The target was the putative reverse transcriptase from a transposon X-element protein of Rhizoctonia solani AG-3, possibly just one domain of it. All structures and binding outcomes here were computed, not measured.

Target sequence: MGHVQLRQHLFRLQLVDSPTCEQCGREPESVTHFLLRCPRYEAQRTEHFSLRGADFLIPRFLLHAPAALGPLFDFIKDSGRFADLVR

Starting design: DSEKKAFREFVRDVIKYIRKKASKKGKSRKRVDKFVKKFEKNEKKLAEKPENPIEAEEEFLVGLISFAAYLSKQ

Predicted starting complex, target first:
């Protein structure tokens, strides 16, 4: 099935041998890594988060504030990270 | 406590957002309700097991990604 999964999650499920992000090779691909740390997505992060305000660079804000929903959705779409796993 | 209440309110705002986006795209309410139930389950999981917030955040992100994919299938 075309389930969308981060590598840290896949590693926990024993579906991959390593949790390390394949986009950068630096760290486990966690939610926080994808949204705020991975250098591959810095341009998208700047456009959708940094330019909107400093609060959008706070993990708790991004995942708990209603104002973050639009930018979060747009970031996910523009990242292309899951385009091949989505029908 | 106050973190649980904030997350519950956030989930309700997510549900409103999802319904609004799907309505604009003419998507089936039946299919949208399946995504809504997933977010409601995430809230319930955190309320029952508050010591696992990272897992709830991961499931939340996965849910948003799945919904974005659904909207892309016009």
């Amino acid at each position: 099935m075309g389930h969308v999964q981060l590598r840290q999650h896949l590693f926990r499920l024993q579906l991959v041998d390593s949790p390390t992000c394949e986009q950068c090779g630096r760290e486990p691909e966690s939610v926080t890594h994808f949204l705020l740390r991975c250098p591959r997505y810095e341009a998208q992060r700047t456009e959708h988060f940094s330019l909107r305000g400093a609060d959008f660079l706070i993990p708790r804000f991004l995942l708990h504030a209603p104002a973050a929903l639009g930018p979060l959705f747009d970031f996910i779409k523009d990242s292309g990270r899951f385009a091949d796993l989505v029908r | 406590d106050s973190e649980k209440k904030a997350f519950r309110e956030f989930v309700r705002d997510v549900i409103k957002y999802i319904r609004k986006k799907a309505s604009k795209k003419g998507k089936s309410r039946k299919r949208v309700d399946k995504f809504v139930k997933k977010f409601e389950k995430n809230e319930k999981k955190l309320a029952e097991k508050p010591e696992n917030p990272i897992e709830a955040e991961e499931e939340f992100l996965v849910g948003l990604i799945s919904f974005a994919a659904y909207l892309s299938k016009q």

The starting design, a 74-residue minibinder, met the target with helices 1 and 3. On helix 1, F7 and F10 lay against target H64, and F10, D13, V14, Y17 and K21 covered a stretch from target L63 to F73. On helix 3, E58 hydrogen-bonded to target H9, while L61, L64, I65, A68 and L71 followed a hydrophobic surface formed by target V31, L72, F73, I76 and F82.

## Trial 1: E57Y

With E57Y, the complex was predicted to hold about as before. The glutamate on helix 3 had only grazed target H64, whereas the tyrosine hydrogen-bonded to it and lay against target L63. Binder E3 also gained a salt bridge to target R60. The added contacts brought no clear advantage, and the change was not kept.

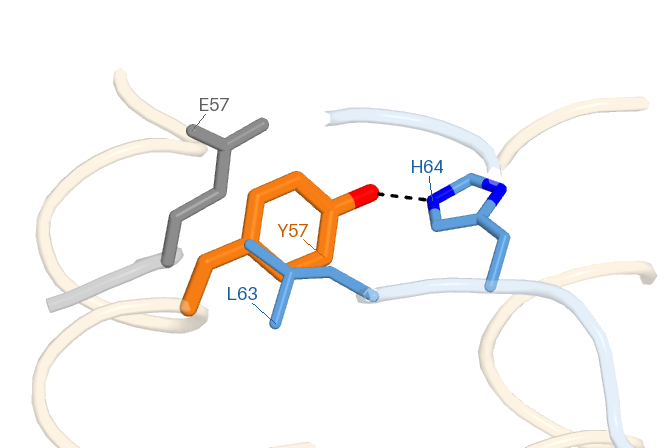
E57Y beside target L63 and H64, with the old side chain gray, the new one orange and target residues blue. In every panel, a dashed line is a polar contact in that particular model; only those that persist from model to model count as bonds in the text.

## Trial 2: E58Y/I65F

Introduced together, E58Y/I65F were a predicted setback for binding. The variant could not be placed reliably on the target. It gave up the glutamate that bonded to target H9 and put a rigid ring where isoleucine had fitted against target I76 and F82. Either could have been responsible.

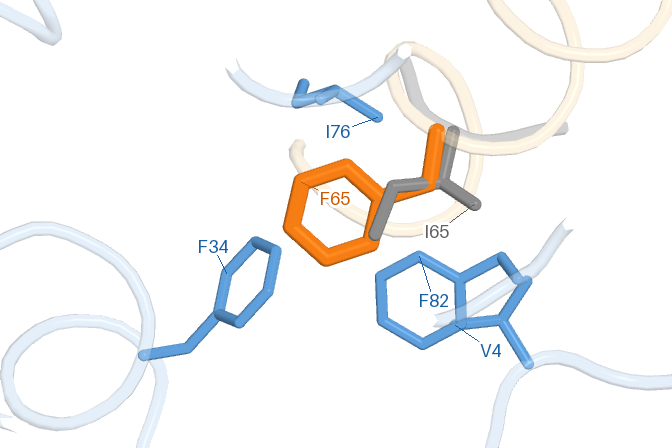
I65F with target V4, F34, I76 and F82.

## Trial 3: E57A/A69L

Variant E57A/A69L was computed to lower affinity. Both helix 3 residues had been marginal contacts, E57 near target H64 and A69 near target V86. No dependable binding arrangement emerged, so the effects of shortening one side chain and enlarging the other could not be separated.

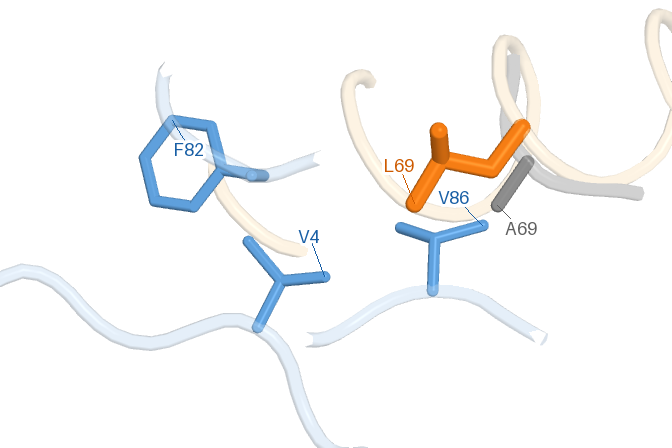
A69L laid onto the earlier design's pose, near target V4, F82 and V86.

## Trial 4: S66Y/K73E

S66Y/K73E left the modelled binding essentially unchanged. Unlike the serine, Y66 reached from helix 3 to the target, hydrogen-bonding to the backbone of H3 and resting against L85. Binder position 73, in a loop, made no lasting contact with either charge. The starting design remained the best so far.

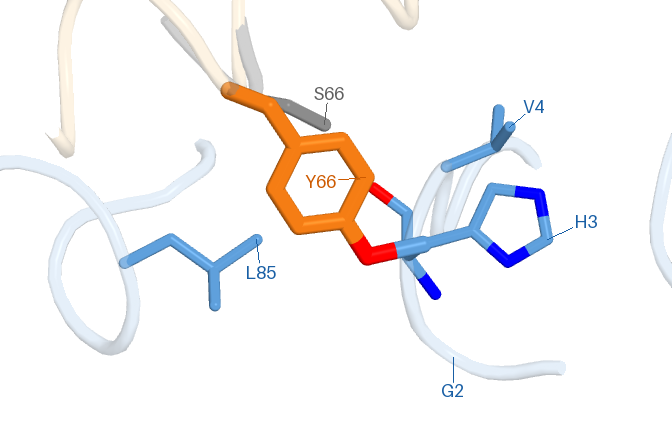
S66Y near target G2, H3, V4 and L85.

## Trial 5: E58P

E58P was a setback for predicted binding, and its placement on the target was uncertain. Proline could not replace the glutamate's hydrogen bond to target H9. It also lacks a backbone amide hydrogen, so it may have disturbed helix 3 as well.

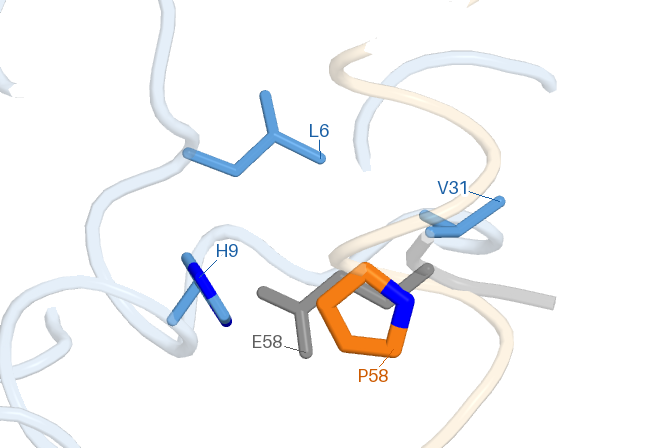
E58P with target L6, H9 and V31.

## Trial 6: K73E

Variant K73E was expected to preserve affinity. The lysine had no persistent partner, and the glutamate only brushed target V86. As in trial 4, charge at this loop position seemed to matter little, and the change was not carried forward.

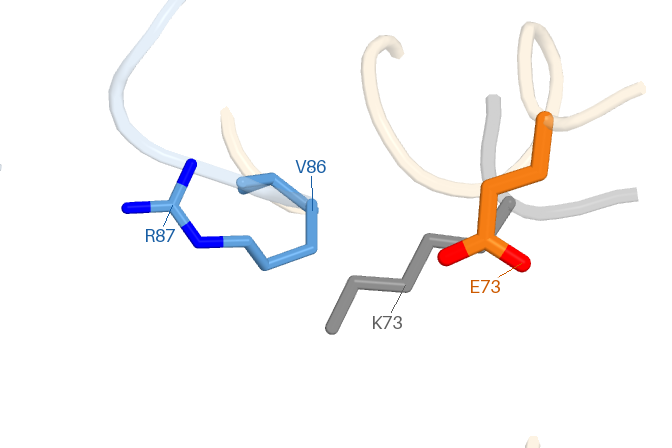
K73E near target V86 and R87.

## Trial 7: L61E

Owing to L61E, the predicted complex strengthened. The leucine on helix 3 had touched target V31, and the glutamate kept that contact while also reaching target L63. Binder V62 now met target H9, and I65 met target V31.

A charge among hydrophobic residues is usually costly, and no salt bridge appeared to explain this gain. A small adjustment in how the helix sat may have contributed. The L61E variant became the best design so far.

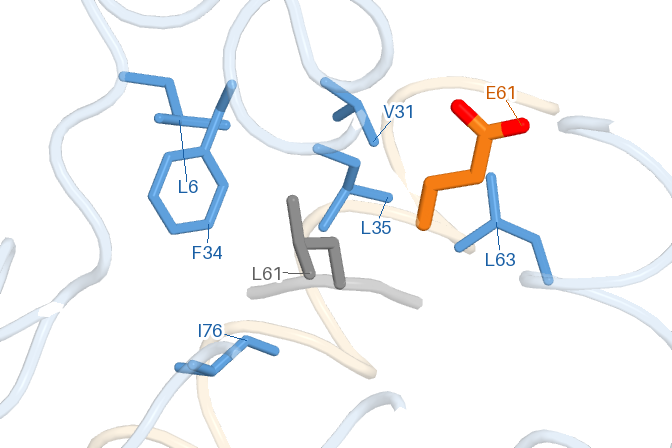
L61E among target L6, V31, F34, L35, L63 and I76.

## Trial 8: E55S/L64F

The pair E55S/L64F was a major setback for computed binding, leaving no trustworthy pose. In the best design so far, E55 formed a salt bridge with target R12, and L64 nestled against target L69, L72 and F73. Serine could not supply the charge and phenylalanine may have been too bulky, but neither was tested alone.

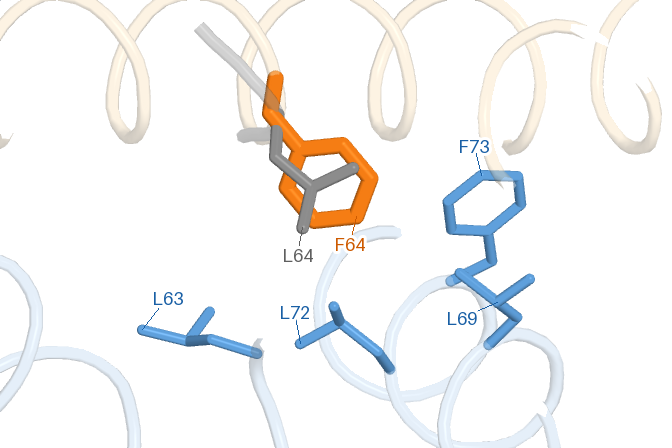
L64F facing target L63, L69, L72 and F73.

## Trial 9: E59W

Variant E59W was predicted to lower affinity. The glutamate on helix 3 had made no regular contact, while the tryptophan spread over target H3, H9 and L13. The contacts did not explain the loss, but covering more of the target was evidently not enough.

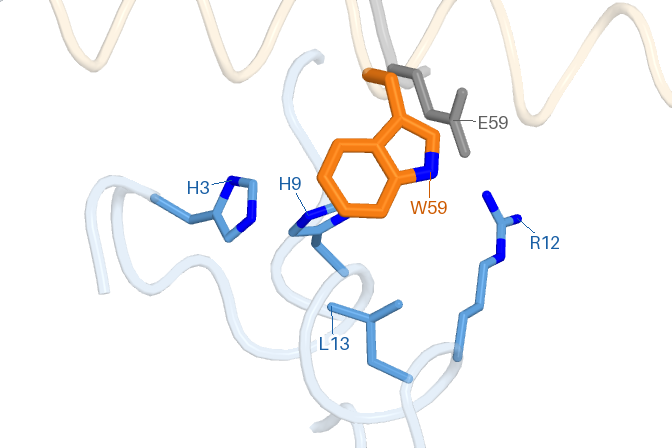
E59W near target H3, H9, R12 and L13.

## Trial 10: F10N/I65M

With F10N/I65M, the modelled complex weakened. F10 had spanned target L63 to P66, but the smaller asparagine touched only H64. M65 kept target I76 and F82 and gained F34, while losing V4 and V31. Reduced hydrophobic cover at either position could have accounted for the result.

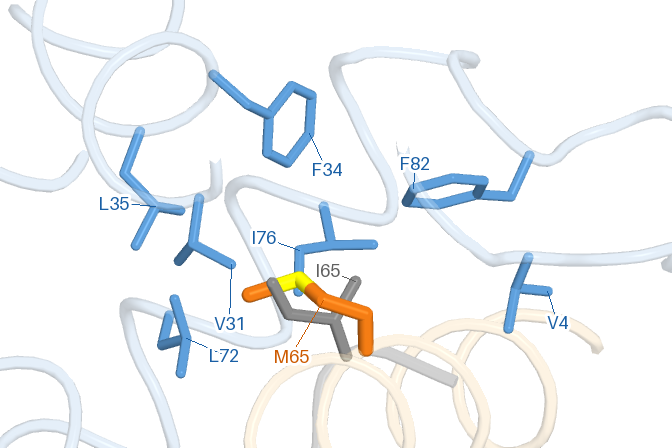
I65M with target V4, V31, F34, I76 and F82.

## Trial 11: E58F

Introduced into this binder, E58F was a severe setback for predicted binding. The glutamate had lain against target H9 and formed a salt bridge with target R12, and with phenylalanine no convincing pose was found. Tyrosine and proline variants had also lost their footing, suggesting that this polar patch called for an acidic partner.

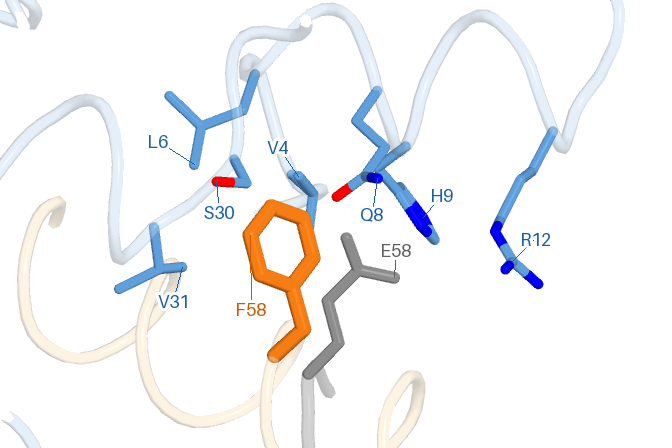
E58F near target Q8, H9, R12 and V31.

## Trial 12: S23R/E61L

Variant S23R/E61L was computed to be affinity-lowering. Position 23, on helix 1, stayed clear of the target as either residue. The restored leucine touched target V31, F34 and I76, and the binder shifted, losing the contacts of V62 with target H9 and of L64 with target L69. The result agreed with trial 7, although the arginine could have played a part.

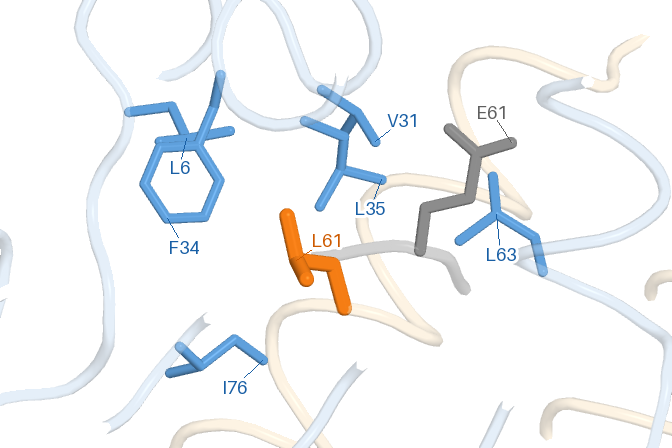
E61L among target V31, F34, L63 and I76.

## Trial 13: E57V

Owing to E57V, the complex was predicted to weaken. In the best design so far, E57 hydrogen-bonded to target H64, whereas valine fell out of contact. Binder I65 also lost target V4. Since tyrosine had been tolerated and the alanine variant had fared worse, this position probably favored a long side chain able to hydrogen-bond.

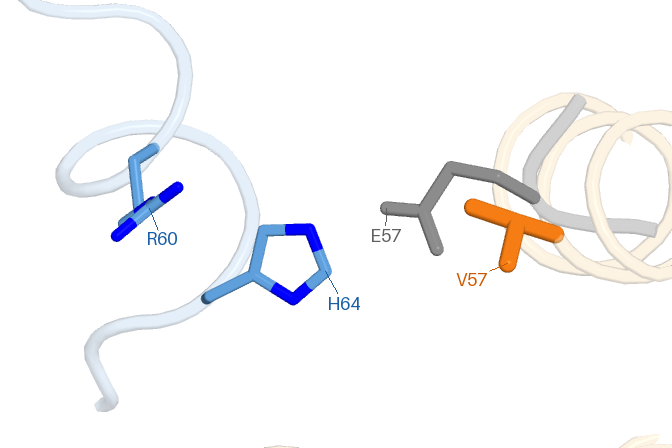
E57V near target R60 and H64.

## Trial 14: F7L

F7L was a large improvement for predicted binding. Both residues at this helix 1 position only skimmed target H64, and the differences lay elsewhere. Binder F10 gained target L69, I18 gained target F73 and F60 gained target H64, while L64 lost target L69 and F67 lost target F73.

The smaller side chain may have let its neighbors settle more favorably against the target. This variant, carrying F7L/L61E, became the best design so far.

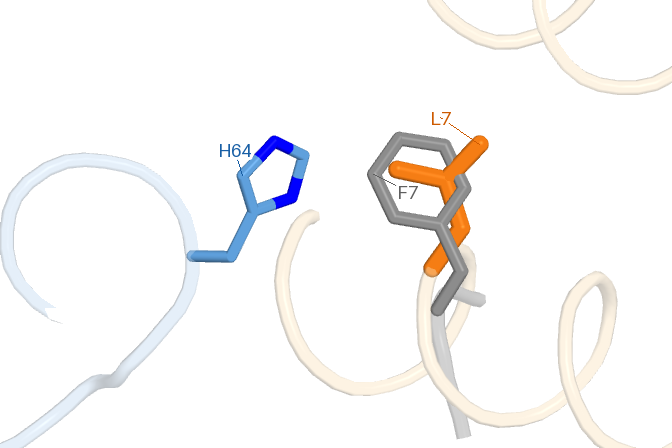
F7L beside target H64.

## Trial 15: F10H

Variant F10H was expected to lower affinity. Histidine hydrogen-bonded to the backbone of target L63 and H64 but gave up the phenylalanine's contacts with target P66 and L69. Binder E58 also lost its hydrogen bond to target H9. In this setting, the new bonds apparently did not repay those losses.

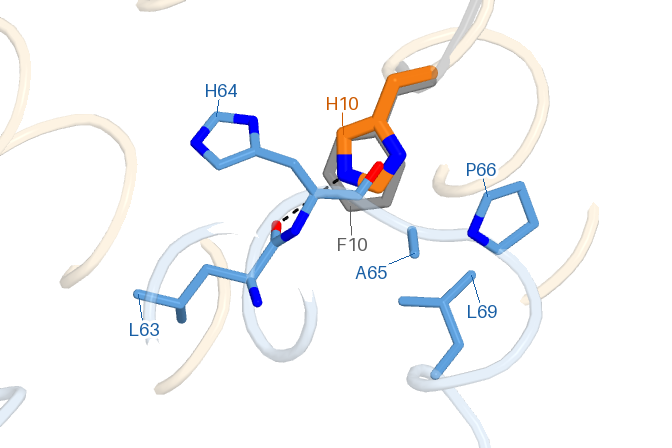
F10H along target L63, H64, A65, P66 and L69.

## Trial 16: F10M

With F10M, the computed complex weakened sharply. Methionine retained only target H64 from the patch that phenylalanine had covered. Binder I18 lost target F73, and E58 lost its bond to target H9. Hydrophobicity alone seemed insufficient, since the flexible chain offered neither a broad ring nor histidine's hydrogen bonds.

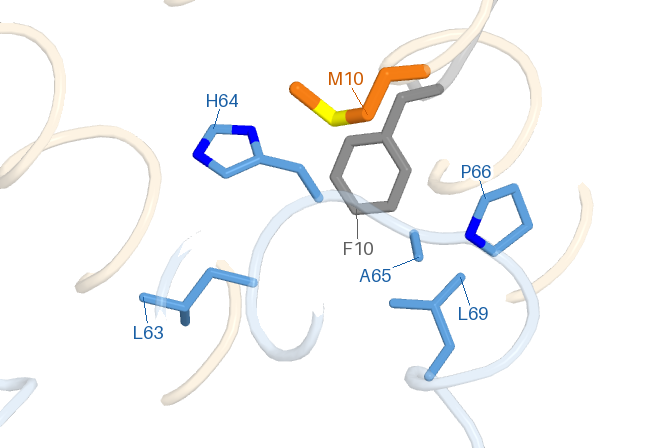
F10M along target L63, H64, A65, P66 and L69.

## Trial 17: L7F/S72G

Introduced together, L7F/S72G were a large setback for modelled binding. The restored F7 lay against target H64, and binder F60 lost its contact there, as though the two rings competed. Glycine removed the contact of S72 with target K77 and may have loosened the end of helix 3. Undoing F7L could explain the loss, though the glycine's share was unknown.

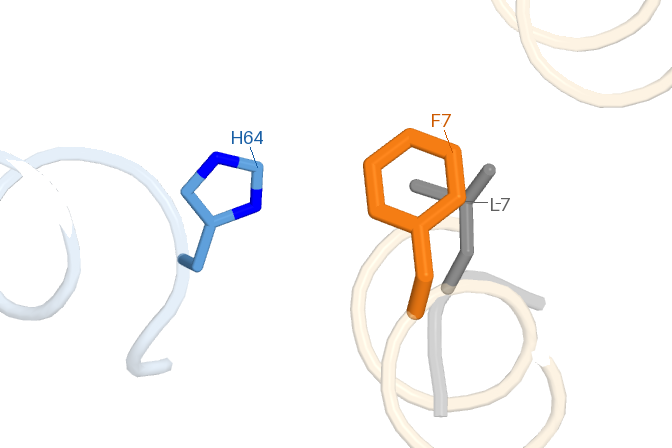
L7F beside target H64.

## Trial 18: F10H/E61L

Variant F10H/E61L was predicted to enhance affinity. H10 again bonded to the backbone of target L63 and H64, while L61 sat among target L6, V31, F34 and I76. The binder shifted, bringing K21 onto target F73, E57 onto target L63 and E58 onto target V31. The contacts that I18 and F60 had gained in trial 14 disappeared.

Each change had appeared in a losing variant. Only E61L separated this design from trial 15, so leucine helped when H10 and L7 were present. Perhaps the shifted pose accommodated both the backbone bonds and the leucine's hydrophobic contacts. Both changes were kept, giving a new best design so far.

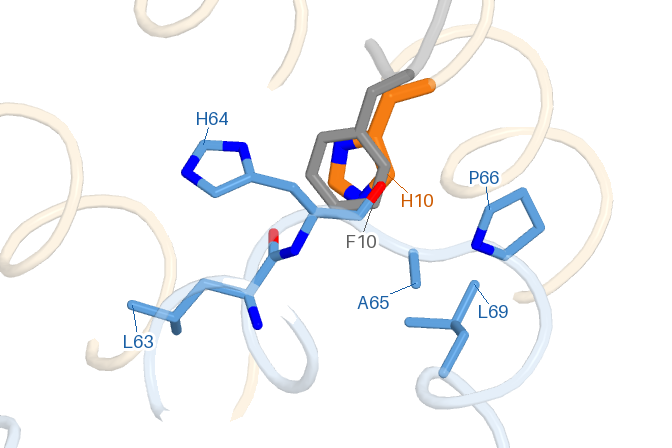
F10H along target L63, H64, A65, P66 and L69.

## Trial 19: A68V

Owing to A68V, the predicted complex weakened. The alanine on helix 3 had fitted against target F73 and F82. Valine kept F73 and reached target I76 and K77, but lost F82. Its branched side chain, also less suited to a helix, may have held the two surfaces apart. The change was dropped.

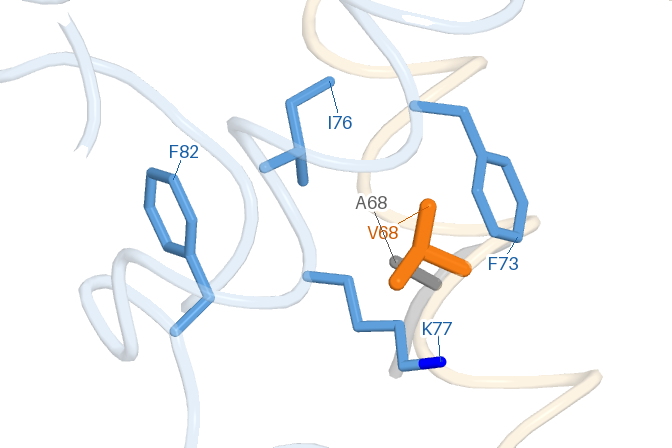
A68V with target F73, I76, K77 and F82.

## The final design and the target's preferences

The best design overall came from trial 18. It differed from the start only by F7L/F10H, since position 61 had returned to leucine. Its predicted binding was far better, and its interface was modelled with confidence.

Final design: DSEKKALREHVRDVIKYIRKKASKKGKSRKRVDKFVKKFEKNEKKLAEKPENPIEAEEEFLVGLISFAAYLSKQ

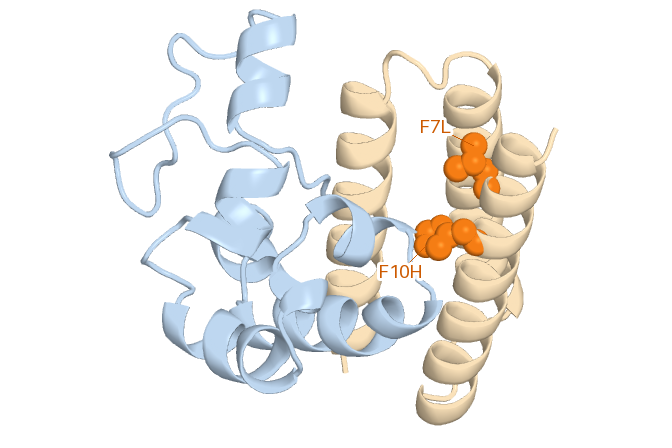
The whole final complex, with the target pale blue, the binder pale orange and side chains that differ from the start as orange spheres.

The predictions favored a hydrophobic center on helix 3, with binder L61, L64 and I65 covering target V31, F34, L72, I76 and F82, and a small alanine at 68. Binder V14, Y17 and K21 covered target L69 and F73 from helix 1, though these positions were never varied.

Around that center, the predictions favored glutamate at 58 for target H9 and R12, a long hydrogen-bonding residue at 57 for target H64, and leucine over phenylalanine at 7. Position 10 did best with a ring, chosen together with position 61. With L7 in place, phenylalanine suited E61, while histidine paired with L61 did better still.

The changes to avoid were proline or an aromatic residue at 58, valine at 57 or 68, methionine at 10 and tryptophan at 59. Larger residues at 64 and 69, and replacements at 65, appeared only in losing pairs and remained suspect. Extra peripheral contacts from position 66 and a charge reversal at binder position 73 brought no predicted gain.